# Designing a minibinder for a Methanosarcina hemerythrin domain protein

This site on the hemerythrin HHE cation binding domain protein from Methanosarcina mixes glutamates and basic residues with nonpolar side chains along exposed helices. A binder has to cover the nonpolar surface while compensating for the water that nearby polar groups lose.

Target sequence: METIYDVLSQEHKHVLSMFEEAMSSGSKEILFRIKAEIDLHMEGEEKLYYPLLEEKEESRDIARKAYIEHNEERALMYELEGMGKKSENWTARLNELKEVITHHVQDEEGQIFEKSRNILSQQQVGELTLKYLEFKKNYMRKIEAGESLT

Starting binder, 68 residues: QSDEGLSPEELWKLRKEINRLITQIFAIARRKGLRDKLKKKLNEIKKSPNLKEEIKKLEKLLKEFEAA

Folding the sequences together gives this model.
């Protein structure tokens, strides 16, 4: 049975695997695909997953730390979008984004998932998984239709 | 829930505003070499009793970092 933990972990692996191609090619097109994956992933977690952890005092601090890590990722992505395509600094900043994402993934697959398994029942995990997959489907539909994501 | 009486949609709007503010402040902090200082302040601000109070603190922090 695929759970939210499996889904999120596979998304983490996919996003990180794209960084080798982005760095070797210098391609802004690949960066935009990384951004699309990251934005969907972060919004789904912030809308559906982290609020469940914030409801409990024992997990509130780690959930709020995760929001902060997401916003550093957003800031780095914003910088990268504004840089010239073959800027010497572009590759260094892209590697820095990879490092920030890697650290976040380590925190999430470690402390956050561990706490989450102690807090969320098997039924809650199942419901969250279905809601996340539906969110993902709706998000992709809006992108394909050119609709606002807000 | 830190903001009693707000609908899920209202809570999500406040969360998006917080995300926007923190992202802006991070962009400034990284340009000015103040990333570690920002992370320490955000750790304290995340302890705010509700999202509206967090936004007020972040608006103040944004002005602080713009002036730094």
């Amino acid at each position: 049975m695929e759970t939210i933990y499996d889904v999120l972990s596979q998304e983490h692996k996919h996003v990180l695997s794209m960084f080798e191609e982005a760095m070797s090619s210098g391609s802004k097109e690949i960066l935009f695909r990384i951004k699309a994956e990251i934005d969907l992933h972060m919004e789904g977690e912030e809308k559906l997953y982290y609020p469940l952890l914030e409801e409990k005092e024992e997990s509130r601090d780690i959930a709020r730390k995760a929001y902060i890590e997401h916003n550093e990722e957003r800031a780095l992505m914003y910088e990268l979008e504004g840089m010239g395509k073959k800027s010497e600094n572009w590759t260094a900043r892209l590697n820095e984004l990879k490092e920030v994402i890697t650290h976040h993934v380590q925190d999430e697959e470690g402390q956050i998932f561990e706490k989450s398994r102690n807090i969320l029942s098997q039924q809650q995990v199942g419901e969250l998984t279905l809601k996340y997959l539906e969110f993902k489907k709706n998000y992709m539909r809006k992108i394909e239709a050119g609709e606002s994501l807000t | 829930q830190s903001d009693e009486g707000l609908s899920p949609e209202e809570l999500w709007k406040l969360r998006k505003e917080i995300n926007r503010l923190i992202t802006q402040i991070f962009a400034i902090a990284r340009r000015k070499g103040l990333r570690d200082k920002l992370k320490k302040k955000l750790n304290e601000i995340k302890k705010s009793p509700n999202l509206k109070e967090e936004i007020k603190k972040l608006e103040k922090l944004l002005k602080e970092f713009e002036a730094a």

The binder's first helix makes most of the starting contacts, and its second reaches target R64, I68 and E72. All mutations are in the binder. The structures and outcomes described here come from computation, not from binding measurements.

## Design 1

L to K at position 11 improves predicted binding and is carried forward. Neither side chain at this first-helix position keeps in contact with the target. Binder K46 gains a salt bridge to target D61, so the benefit may be indirect.

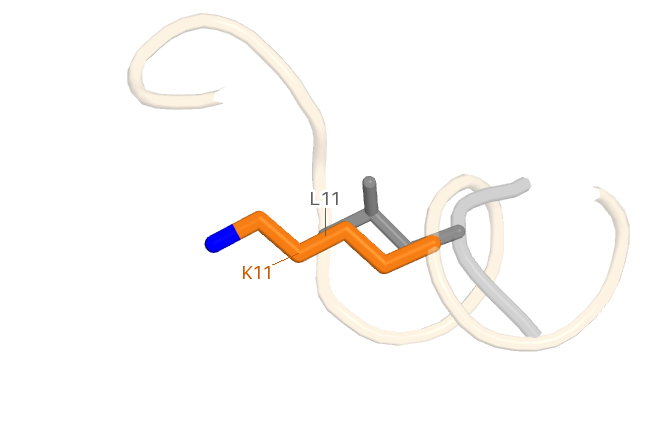
L to K at position 11, with the old side chain gray and the new orange; target residues, otherwise blue, are too distant to appear. Each close-up shows one of several predicted models, with close polar atoms joined by dashes; the text goes by what most predictions agree on, which may be fewer bonds.

## Design 2

F to L at position 26 and R to A at position 30 together make a far poorer predicted binder. L26 leaves target I68, N71 and E72, lying against A75 and Y78, while A30 cannot keep the salt bridges to target E79 and E96. Either first-helix loss could be responsible.

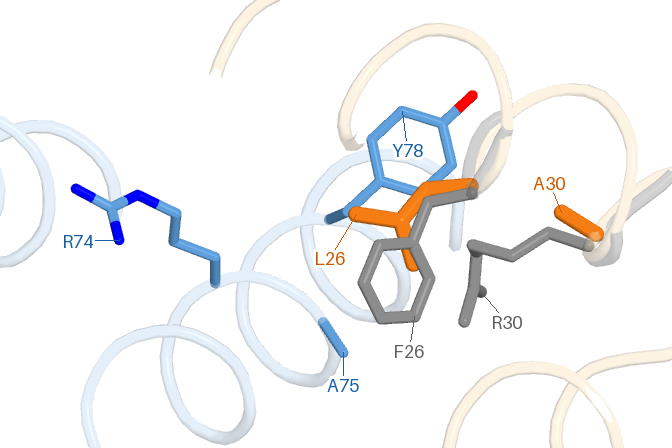
F to L at position 26 and R to A at position 30, with target R74, A75 and Y78.

## Design 3

With T to Y at position 23 and L to W at position 42, computed binding goes down sharply. Y23 reaches target Y78 but loses threonine's hydrogen bond to target N71, while W42 still meets target I68. The binder shifts, suggesting that the added bulk fits poorly.

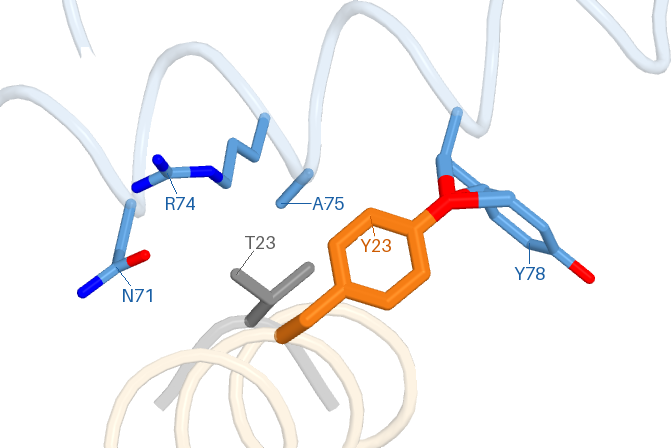
T to Y at position 23, with target N71, R74, A75 and Y78.

## Design 4

S to T at position 2 leaves predicted binding essentially unchanged. This loop position makes no lasting target contact with either side chain. Design 1 remains the best design so far.

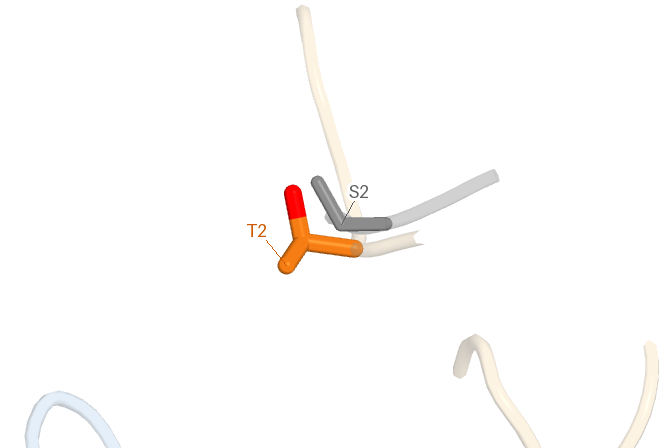
S to T at position 2, with no target residue near enough to show.

## Design 5

L to R at position 42 greatly reduces predicted binding. The second-helix leucine rests against target I68, whereas arginine finds no stable partner. Binder R35 also loses its salt bridge to target E72, and binder K46 its bonds to target D61 and R64. The nonpolar contact probably helps seat this helix.

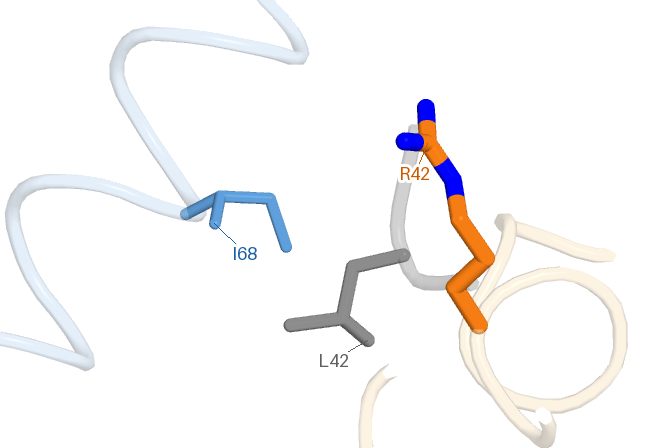
L to R at position 42, with target I68.

## Design 6

Combining K to T at position 16 with R to K at position 30 sends computed binding far down. Position 16 engages the target neither before nor after. K30 keeps the salt bridge to target E96 but loses that to E79, suggesting that lysine cannot replace arginine's broad guanidinium group, although the mutations are not separated.

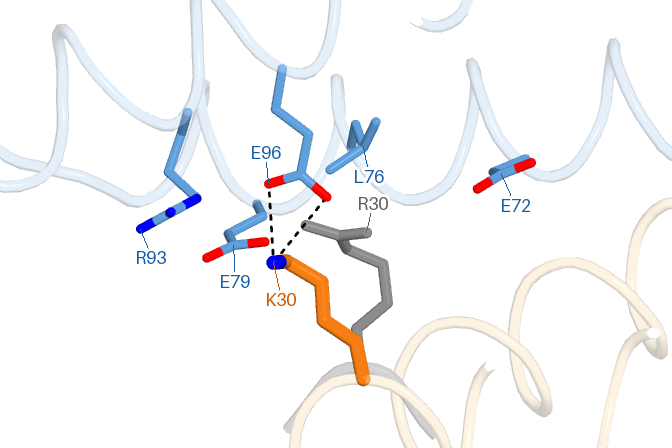
R to K at position 30, with target L76, E79, R93 and E96.

## Design 7

F to W at position 26 gives a much poorer predicted binder. Tryptophan retains target N71 and E72 but loses nonpolar I68 and A75, and binder K46 loses its bridge to target D61. The larger ring apparently fits this surface less well.

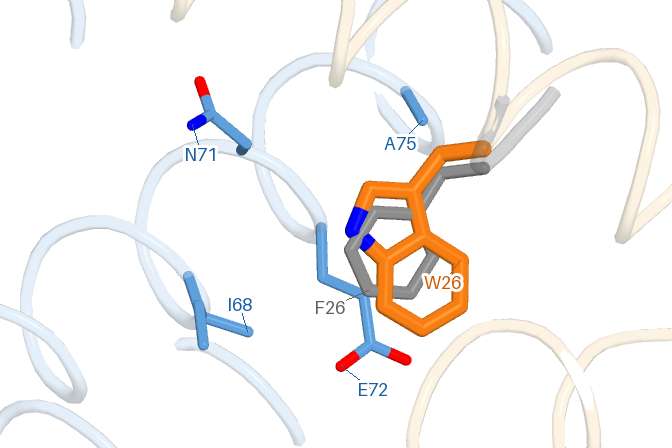
F to W at position 26, with target I68, N71, E72 and A75.

## Design 8

After R to T at position 30, predicted binding is strongly reduced. Short, neutral threonine only grazes target R93, giving up contact with target L76 and the salt bridges to E79 and E96. A new bridge from binder R35 to target E96 does not appear to compensate.

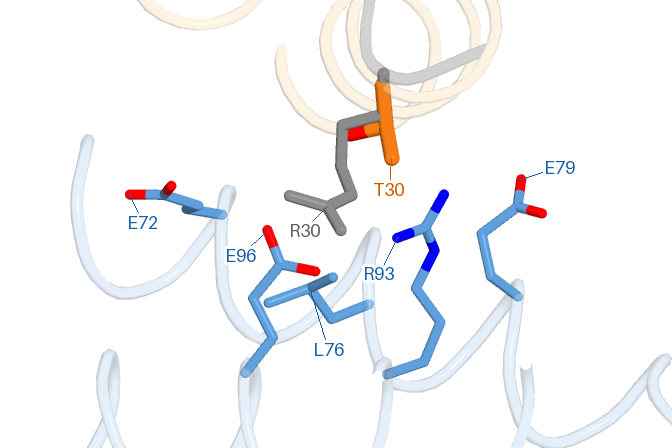
R to T at position 30, with target L76, E79, R93 and E96.

## Design 9

F to L at position 26, now alone, lowers computed binding steeply. Leucine still touches target N71, E72 and A75, but both it and binder L42 lose target I68. Binder K46 also loses its bonds to target D61 and R64, so phenylalanine may help position the second helix.

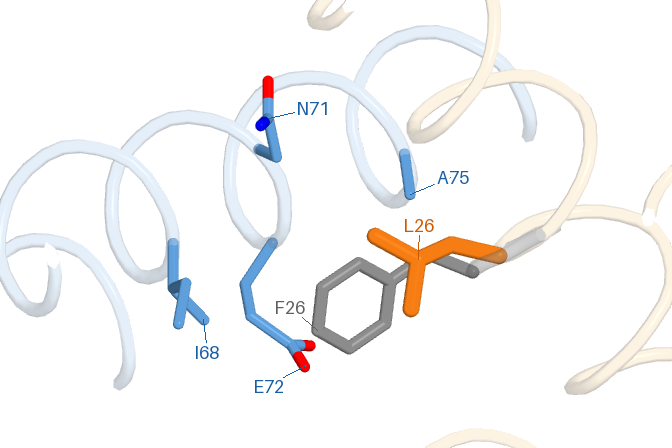
F to L at position 26, with target I68, N71, E72 and A75.

## Design 10

R to W at position 15 produces a far poorer predicted binder. Tryptophan stays against target Y67 and adds a backbone hydrogen bond there, but the salt bridge to target E54 disappears and binder N19 leaves target N71. These losses seem to outweigh any relief of repulsion from target R64.

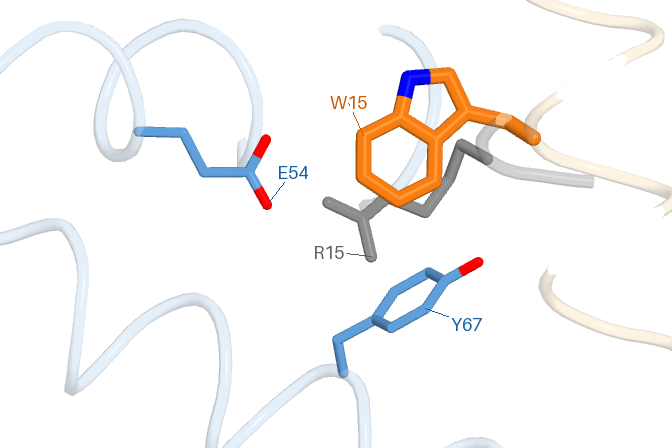
R to W at position 15, with target E54 and Y67.

## Design 11

With K to H at position 16 and K to E at position 46, computed binding goes down. H16 merely brushes target E43. E46 loses lysine's contacts with target D61, R64 and I68. Reversing the charge that pairs with an aspartate is the likelier cause, though it is not tested alone.

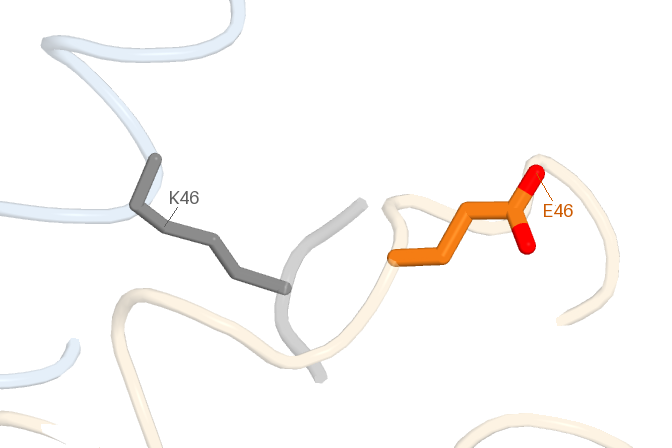
K to E at position 46, with no target residue near enough to show.

## Design 12

L to R at position 51 yields a better predicted binder. Leucine on the third helix has no regular target partner, whereas arginine forms a salt bridge with target E54, plausibly extending the interface. This becomes the best design so far, carrying K11 and R51.

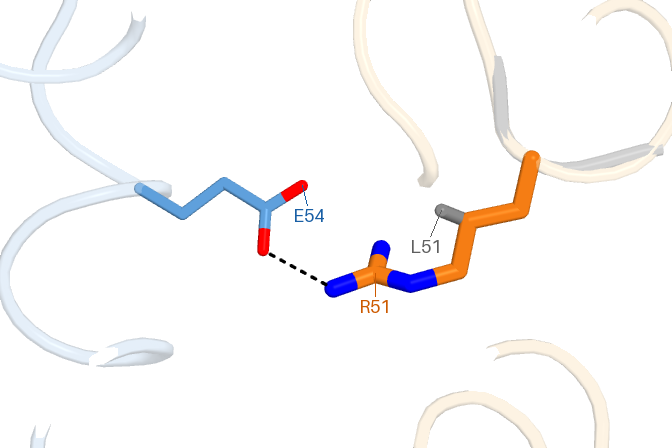
L to R at position 51, with target E54.

## Design 13

N to H at position 19 reduces predicted binding. Histidine keeps this first-helix position's hydrogen bonds to target E46 and N71 and adds packing against target E46 and Y67. The contacts do not explain the decline.

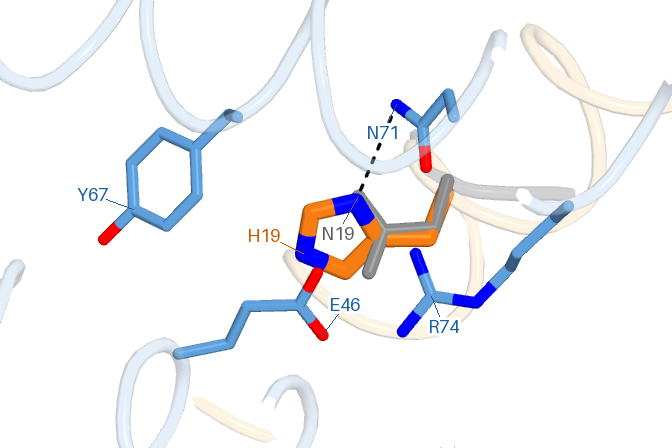
N to H at position 19, with target E46, Y67, N71 and R74.

## Design 14

Pairing W to Y at position 12 with F to L at position 26 greatly reduces predicted binding. Y12 keeps target E46 and K47 but loses E43, and L26 again loses target I68. Design 9 suggests that leucine could account for the drop, leaving tyrosine's effect uncertain.

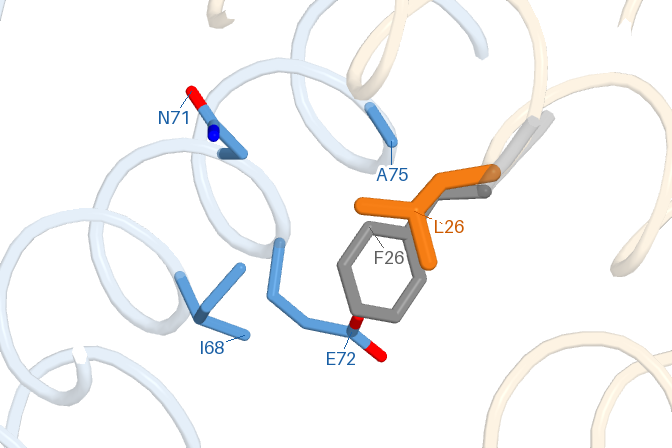
F to L at position 26, with target I68, N71, E72 and A75.

## Design 15

With I to Q at position 22 and A to I at position 27, computed binding goes up. Glutamine's amide adds a hydrogen bond to target N71. Isoleucine lies against target A75 and Y78, where alanine scarcely reaches A75. Either first-helix mutation could supply the gain, and both join the best design so far.

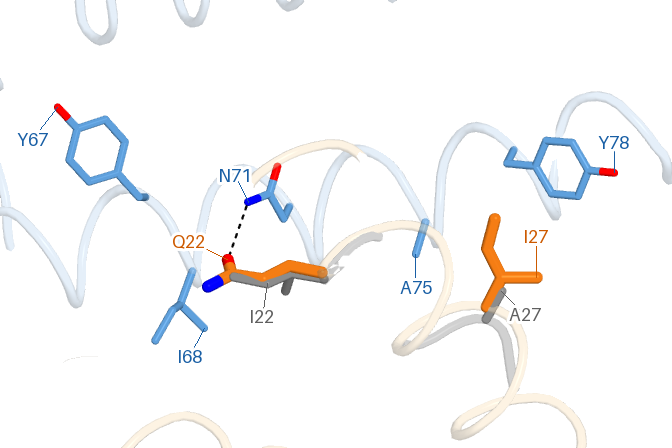
I to Q at position 22 and A to I at position 27, with target N71, A75 and Y78.

## Design 16

After K to L at position 39, predicted binding is about the same, and the mutation is not kept. This second-helix position trades a salt bridge to target E72 for a glancing contact with target I68. Binder R35 still pairs with that glutamate, which may cushion the loss.

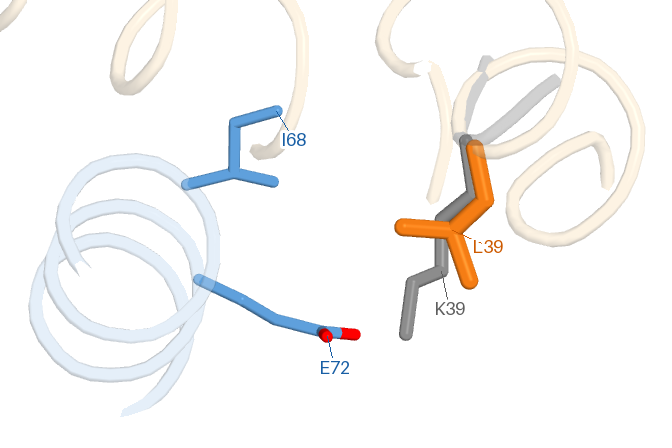
K to L at position 39, with target I68 and E72.

## Design 17

R to Q at position 35 leaves computed binding effectively unchanged, so arginine stays. Glutamine loses the salt bridge to target E72, but binder K39 remains available. The two basic residues may back each other up.

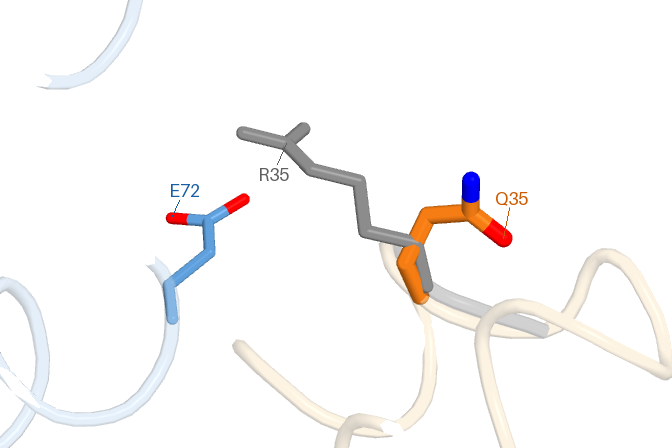
R to Q at position 35, with target E72.

## Design 18

R to F at position 15 plus I to H at position 27 makes a much poorer predicted binder. F15 exchanges target E54 and Y67 for N71, while H27 leaves target A75 and Y78 for D39, E43 and L149. The binder docks differently, and neither mutation can be singled out.

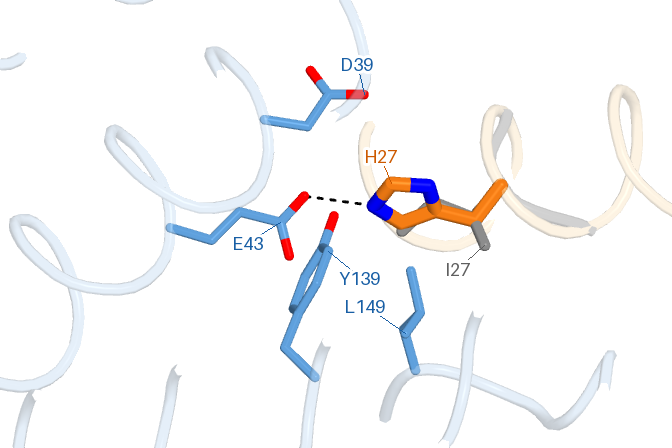
I to H at position 27, with target D39, E43, Y139 and L149.

## What this target wants

Design 15 is the best overall and a far better predicted binder than the start. It carries the new residues K11, Q22, I27 and R51, and its modelled interface has high confidence.

Final binder: QSDEGLSPEEKWKLRKEINRLQTQIFIIARRKGLRDKLKKKLNEIKKSPNRKEEIKKLEKLLKEFEAA

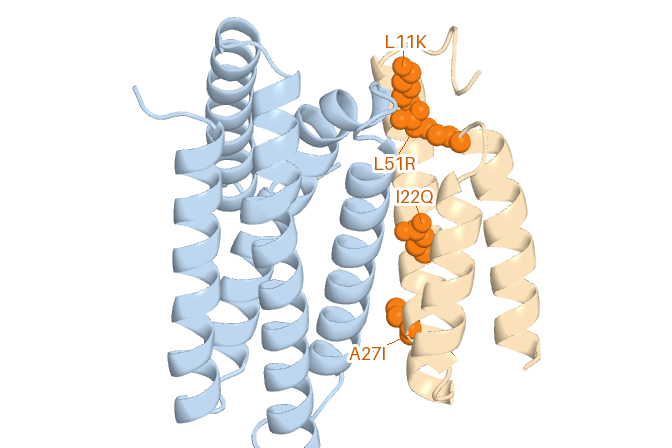
The final complex, with the target pale blue, the binder pale orange and side chains that differ from the start as orange spheres.

The predictions favor closely fitted nonpolar side chains at target I68, supplied by binder F26 and L42. Around target N71 they favor the hydrogen-bonding binder residues N19, Q22 and T23, with binder I27 covering target A75 and Y78. Support for Q22 and I27 is joint, and T23 is changed only alongside another mutation, as is binder W12 at target E43, E46 and K47.

Around this center, the predictions favor positive charges facing target acids: binder R30 at target E79 and E96, binder R15 and R51 at target E54, and probably binder K46 at target D61. Binder R35 and K39 each tolerate a neutral replacement, but losing both is untested.

The predictions argue against leucine or tryptophan at binder position 26, arginine at 42, histidine at 19, and giving up arginine at 15 or 30.